The chemical problem at this site, on a bacterial transcriptional regulator of the GntR family, was to cover a mostly helical surface where nonpolar side chains lie among charged ones. Burying the former tends to help, but burying a charge without a partner is costly. All structures and binding effects described here were computed, not measured.

Target sequence: MNSTLHISQADSRPMYLQIMEQIRARIASGDWAAGRELPSIRALAASVNVSVITVKRAYLELEQEGVIVTRHGKGSFVAESGSTARELQLQKLDEHLRGAADIARQLGLSSDELLGRLRGIYPPVKPR

Starting binder sequence: GRPLTFKEIFTRIADAVEAAAQQVERLREANPGKKLFSFEEYERDRRGYERAFLEAVKGFPEEQRRRGLRFLKRLFYFLDFNDEELEEYRRRQ

From the binder's first helix, Asp15 and Glu18 formed salt bridges with target Arg57, Ala21 and Gln22 lay against target Ile53, and Glu18, Gln22 and Glu25 hydrogen-bonded around target Ser51 and Thr54. From its third helix, Phe71 and Leu75 covered target Leu60, while Arg74 and Asp80 paired with target Glu63 and Arg42. Each candidate carried three binder replacements and was compared with the parent, the best design up to that point.

The model suggested that E18Y, L79R and D80E left affinity far lower than before. No reliable binding arrangement emerged, so any explanation is inference. Tyr18 gave up the charge that paired with target Arg57, and Arg79 put a positive charge near target Lys56.

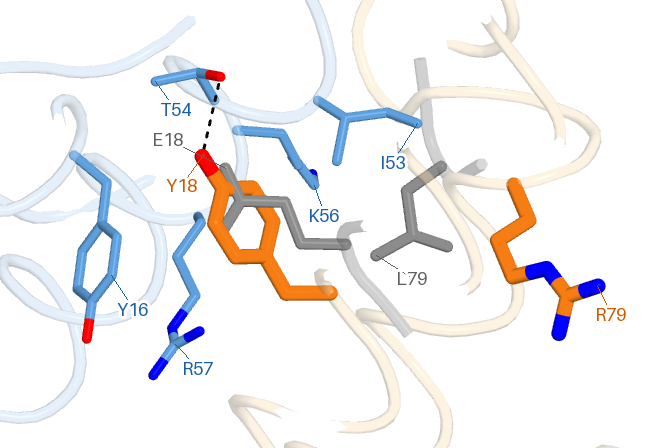
E18Y and L79R near target Thr54, Lys56 and Arg57, with old side chains gray, new ones orange and target residues blue. These views use one predicted model apiece and draw its polar contacts as dashes; the text counts only contacts that most of the models share.

In the E25Q, F71R, L75Q variant, predicted recognition was much poorer, and the binder could not be placed with certainty. Its Phe71 and Leu75 had both rested on target Leu60, so polar replacements probably spoiled a nonpolar patch.

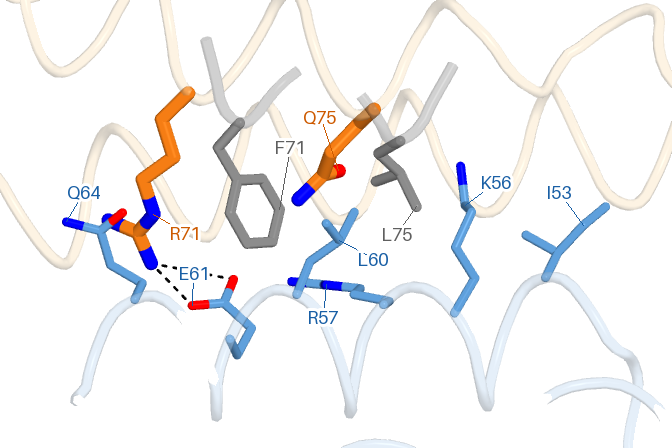
F71R and L75Q near target Ile53, Arg57, Leu60 and Glu61.

R67L, R74Y and F78Y were flagged for a large drop in predicted affinity. The complex was too uncertain to read. Tyrosine could not reproduce the salt bridge from binder Arg74 to target Glu63, though the other replacements may also have contributed.

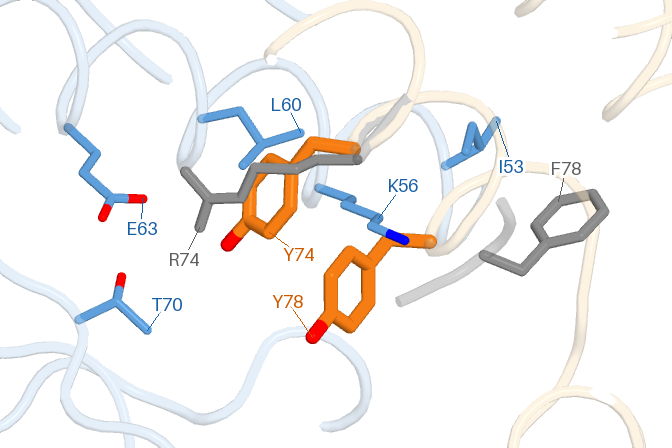
R74Y and F78Y, overlaid on the parent's pose, near target Lys56, Leu60 and Glu63.

With D15Y, L75E and F81Q, the binder's modelled hold loosened greatly, leaving no dependable pose. Tyr15 removed an acidic partner of target Arg57, and Glu75 put a charge where leucine had met target Ile53, Arg57 and Leu60. Either could have been costly.

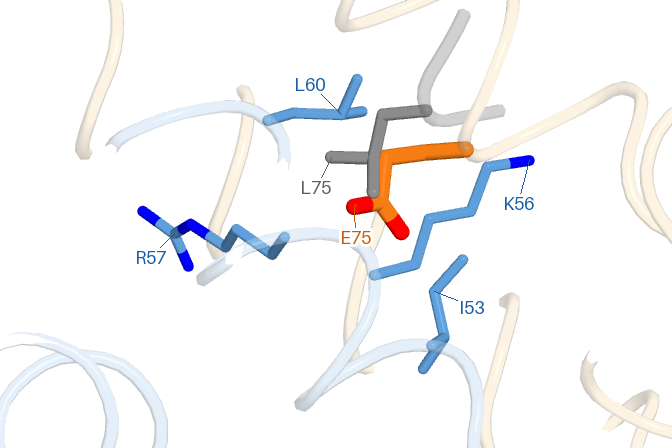
L75E, overlaid on the parent's pose, near target Ile53, Arg57 and Leu60.

The model put affinity lower after E25D, F71H and L79I. The shorter Asp25 only grazed target Ser51, losing the hydrogen bonds to it and to the Val52 backbone. His71 met target Gln64 instead of Leu60 and Glu61, while Ile79, like the leucine, just brushed Lys56. Lost reach and nonpolar cover plausibly explained the decline.

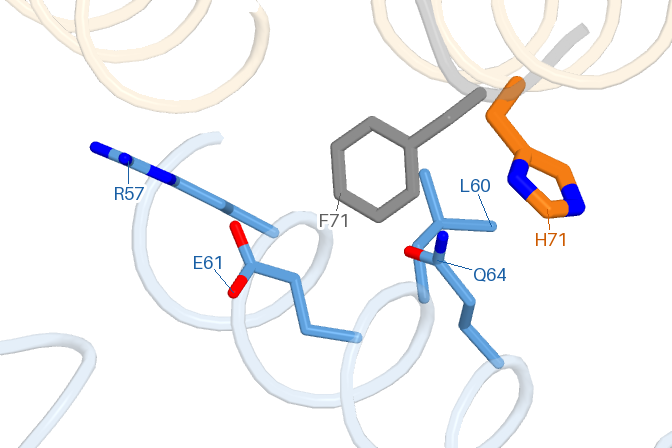
F71H near target Leu60, Glu61 and Gln64.

In the A14P, Q22L, E25Q variant, computed recognition was far poorer, with no trustworthy arrangement. Proline lacks the backbone NH that a helix needs and may have distorted the binder's first helix. Leu22 also could not hydrogen-bond to target Ser51 and Thr54.

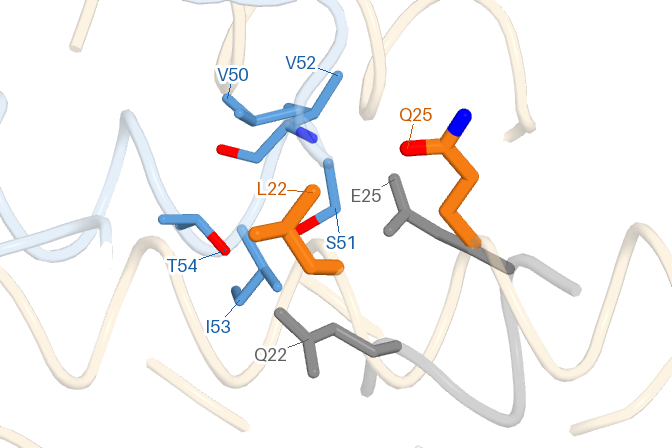
E25Q and Q22L, overlaid on the parent's pose, near target Ser51, Ile53 and Thr54.

For A14V, F71L and L75M, predicted affinity was sharply down. The binder's position was unresolved even though all three side chains remained nonpolar. Shape may therefore matter around target Leu60, or the branched valine may have suited the binder's helix poorly.

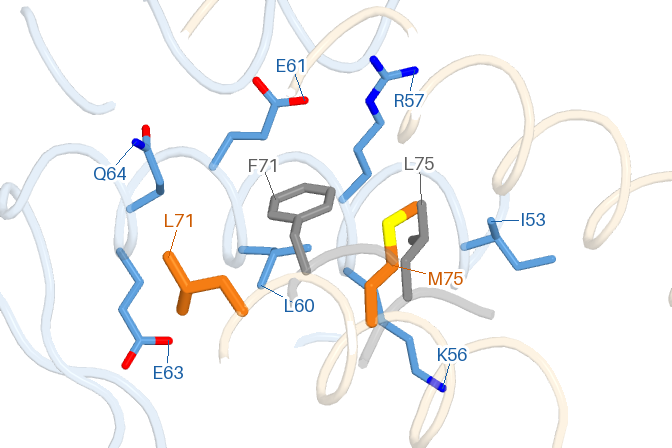
L75M and F71L near target Ile53, Arg57, Leu60 and Glu61.

With E18Q, L75Q and L79E, the predicted hold loosened. Gln18 kept a hydrogen bond to target Arg57 but lost the salt bridge and the contact with Thr54. Gln75 only skimmed the surface that leucine had covered, and Glu79 found no lasting partner. Weaker charge pairing and packing were the likely costs.

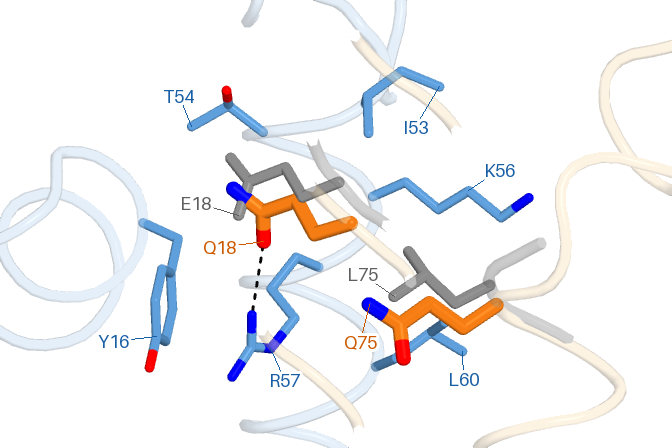
E18Q and L75Q near target Thr54, Arg57 and Leu60.

Modelling indicated that A14T, E18V and E85L left affinity much lower. No convincing complex formed. Val18 could pair with neither Arg57 nor Thr54 of the target, and both threonine and valine are mediocre helix formers. Binder Glu85 had made no sustained contact.

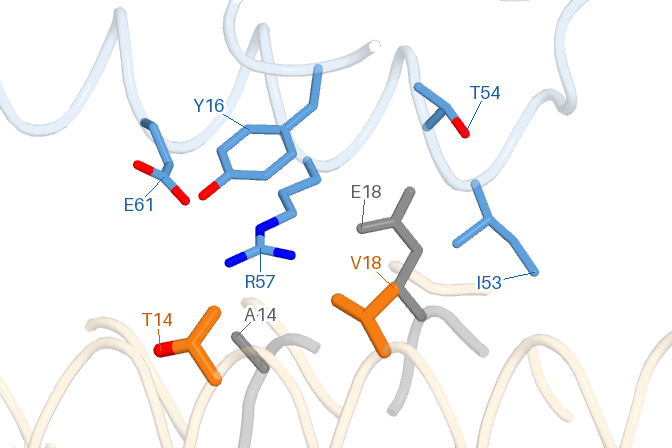
E18V and A14T near target Thr54 and Arg57.

In the Q22H, A30K, F81L variant, predicted recognition was better, and this candidate became the parent. His22 stayed against target Ile53 without glutamine's hydrogen bonds, Leu81 brushed target Lys56, and Lys30 made no steady contact. Binder Glu18 traded its hydrogen bond to Thr54 for packing on Arg57, Glu25 shifted from Ser51 toward Ile53, and Phe71 reached Gln64. Closer packing may have outweighed the lost hydrogen bonds, but no single replacement could be credited.

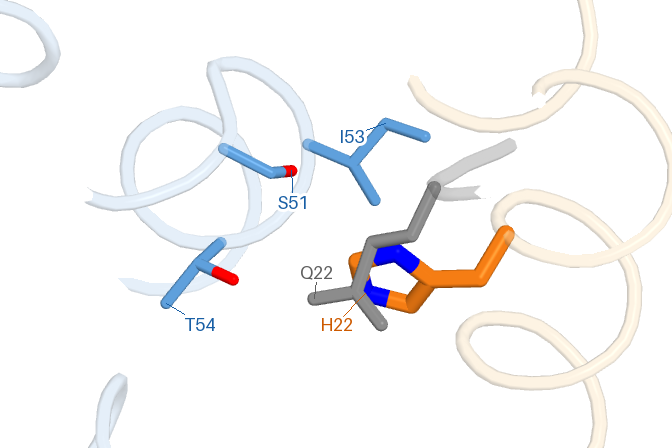
Q22H near target Ser51, Ile53 and Thr54.

F39L, R46F and G48L drew a flag for much lower predicted affinity. These second-helix positions had no regular target contact before or after. Yet binder Phe78 lost its contacts with target Leu60 and Lys56, Phe71 left Gln64, and Arg74 came close to the like-charged Lys56. The effect was presumably transmitted through the binder's fold.

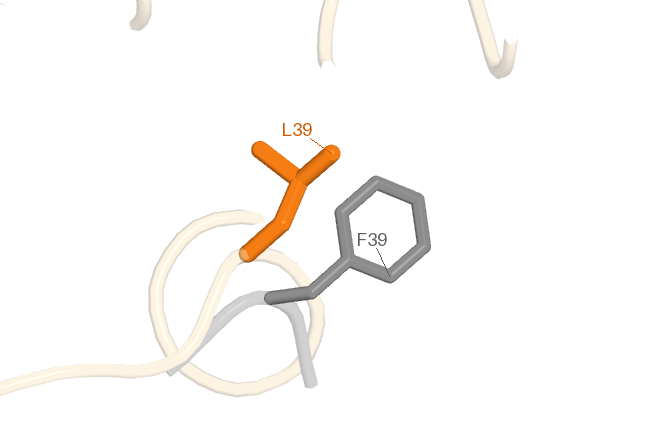
F39L, with the parent overlaid on the new pose and no target residue close enough to draw.

With D15E, E18W and L75Y, the computed hold became far looser and the pose uncertain. Glu15 kept its charge, but Trp18 removed a salt bridge to target Arg57, and Tyr75 may have crowded target Leu60.

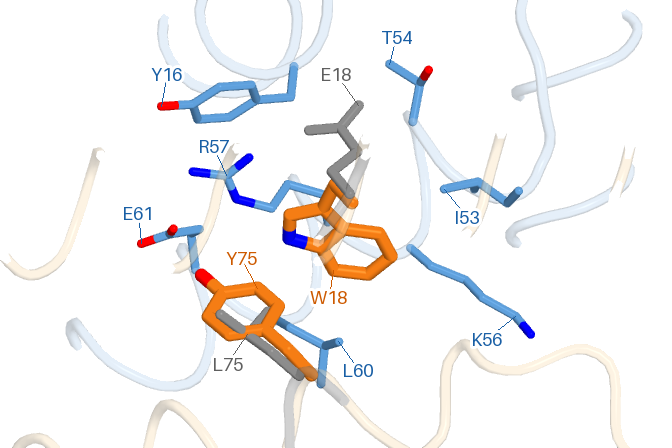
E18W and L75Y, overlaid on the parent's pose, near target Ile53, Arg57 and Leu60.

The model suggested that E18W, E25I and F78Y left affinity far below the parent's. Docking was inconclusive. Binder position 18 again lost its acid, and Tyr78 added a hydroxyl to a ring that had lain against target Leu60, either of which might explain the loss.

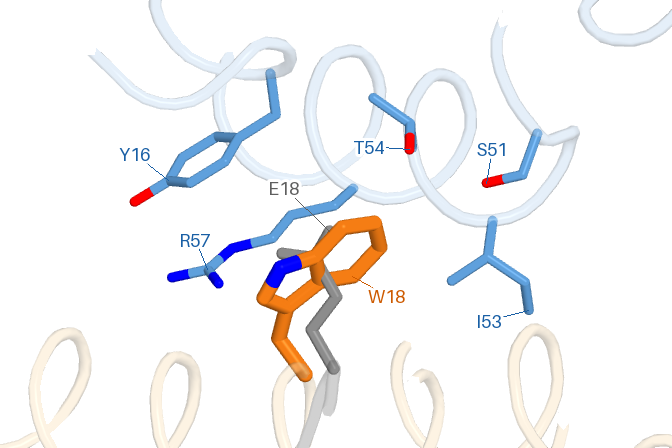
E18W near target Ile53, Thr54 and Arg57.

In the A14V, E18I, A21G variant, predicted recognition was much poorer, with no settled arrangement. Ile18 could not pair with target Arg57. Gly21 removed the methyl group that touched target Ile53 and probably made the helix more flexible.

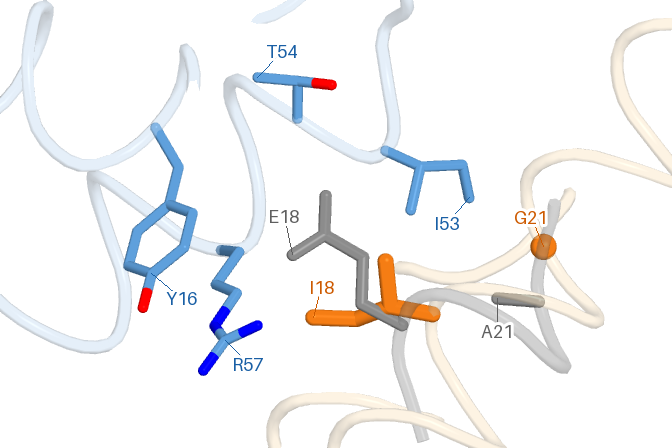
E18I and A21G near target Ile53, Thr54 and Arg57.

For K35E, F39L and D80I, predicted affinity was up, and this candidate became the parent. None of these binder positions held a steady target contact, Asp80 having already lost its salt bridge in the previous parent. Binder Phe78, however, gained packing against target Ile41 and Lys56, perhaps through a small adjustment of the fold. F39L had also appeared in a much weaker candidate, so its own contribution remained unclear.

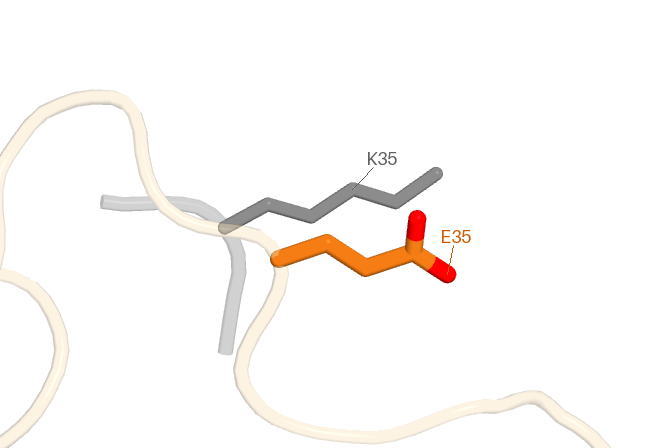
K35E, with no target residue close enough to draw.

With A14L, D15Y and F78M, the modelled hold slackened greatly, and no credible pose remained. Tyr15 gave up a salt bridge to target Arg57. Flexible Met78 may also have been a poor substitute for a ring spanning target Ile41, Lys56 and Leu60.

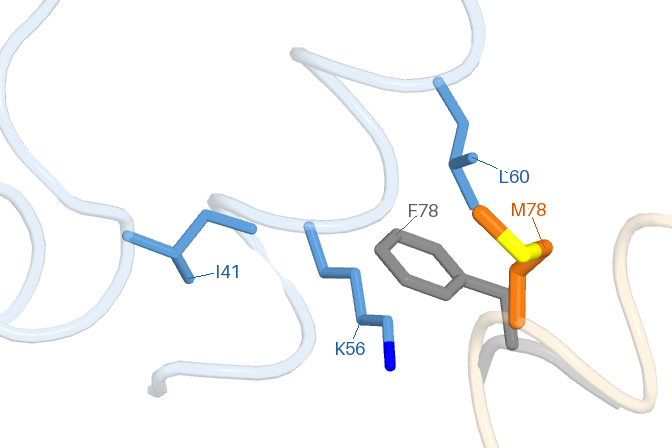
F78M near target Ile41, Lys56 and Leu60.

The model left affinity about where it was after R12A, E25Q and G48L, and the parent was kept. Ala12 and Leu48 stayed out of the interface. Gln25 touched target Ile53 more lightly than glutamate had, while binder Glu18 and His22 gained hydrogen bonds to target Thr54 and Ser51. These small changes may have cancelled out.

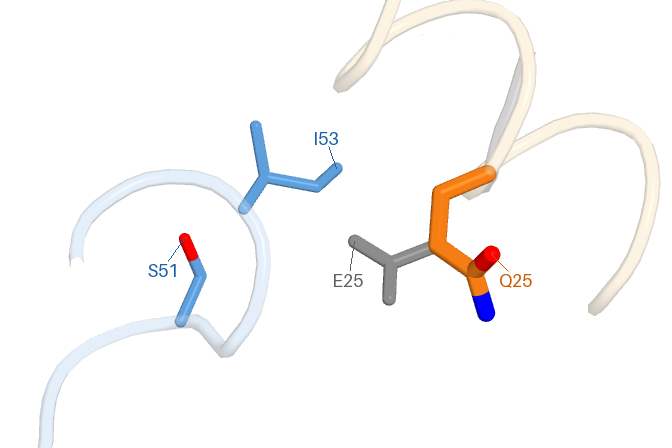
E25Q near target Ser51 and Ile53.

In the E18L, L75Q, L79N variant, computed recognition was far poorer, and the binder's placement was doubtful. Leu18 removed an acid facing target Arg57. Polar side chains also displaced the leucines that had lain against target Leu60, Lys56 and Arg57, probably compounding the loss.

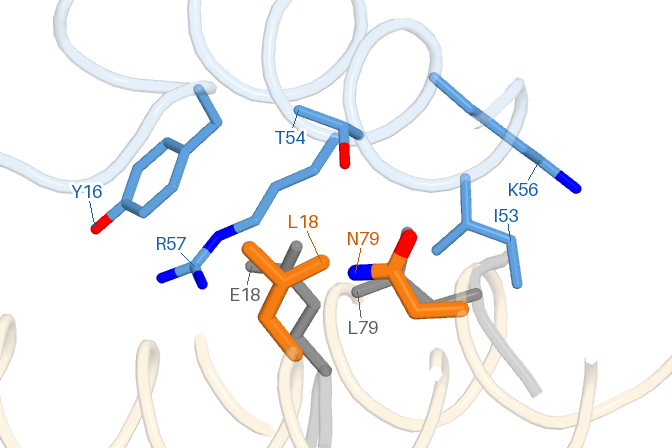
E18L and L79N near target Ile53, Lys56 and Arg57.

For A16K, E25Q and R70K, predicted affinity was essentially flat, so the parent stayed. Neither lysine engaged the target. Gln25 lay against target Ile53 as glutamate had, suggesting that this contact needed no charge. The hydrogen bonds from binder Glu18 and His22 appeared again without an evident benefit.

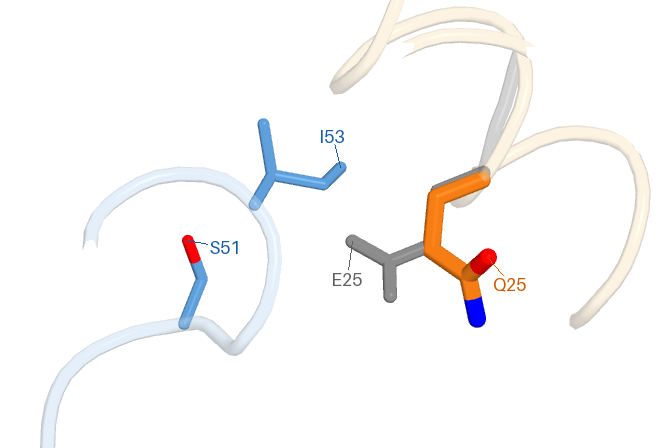
E25Q beside target Ser51 and Ile53.

The best design overall carried Q22H, A30K and F81L together with K35E, F39L and D80I. It was predicted to bind far better than the starting design, and its interface was modelled with confidence.

Final binder sequence: GRPLTFKEIFTRIADAVEAAAHQVERLREKNPGKELFSLEEYERDRRGYERAFLEAVKGFPEEQRRRGLRFLKRLFYFLILNDEELEEYRRRQ

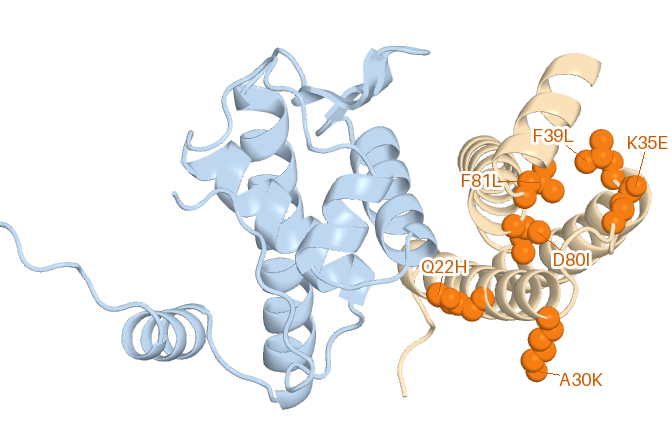
The whole final complex, with the target pale blue, the binder pale orange and side chains that differ from the start as orange spheres.

For this target, the predictions favored a nonpolar centre bordered by complementary charges. Binder Phe71, Leu75 and Phe78 covered target Leu60, with Phe78 extending to Ile41 and Lys56, and Leu79 lay along Lys56 and Arg57. Binder Ala21, His22 and Glu25 covered target Ile53, and glutamine was tolerated at 25. Acids at binder positions 15 and 18 paired with target Arg57, while binder Lys7, Arg74 and Asp83 paired with target Glu61, Glu63 and Arg42, respectively.

The predictions argued against removing the acids at 15 and 18, making the third helix's nonpolar face polar or reshaping it, and placing poor helix formers at 14 or 21. Extra hydrogen bonds near target Ser51 and Thr54 brought no clear gain. Both improvements kept the central side chains and altered peripheral or noncontacting ones, although such changes could also do harm. Because replacements always came in groups, these preferences remain inferences about individual positions.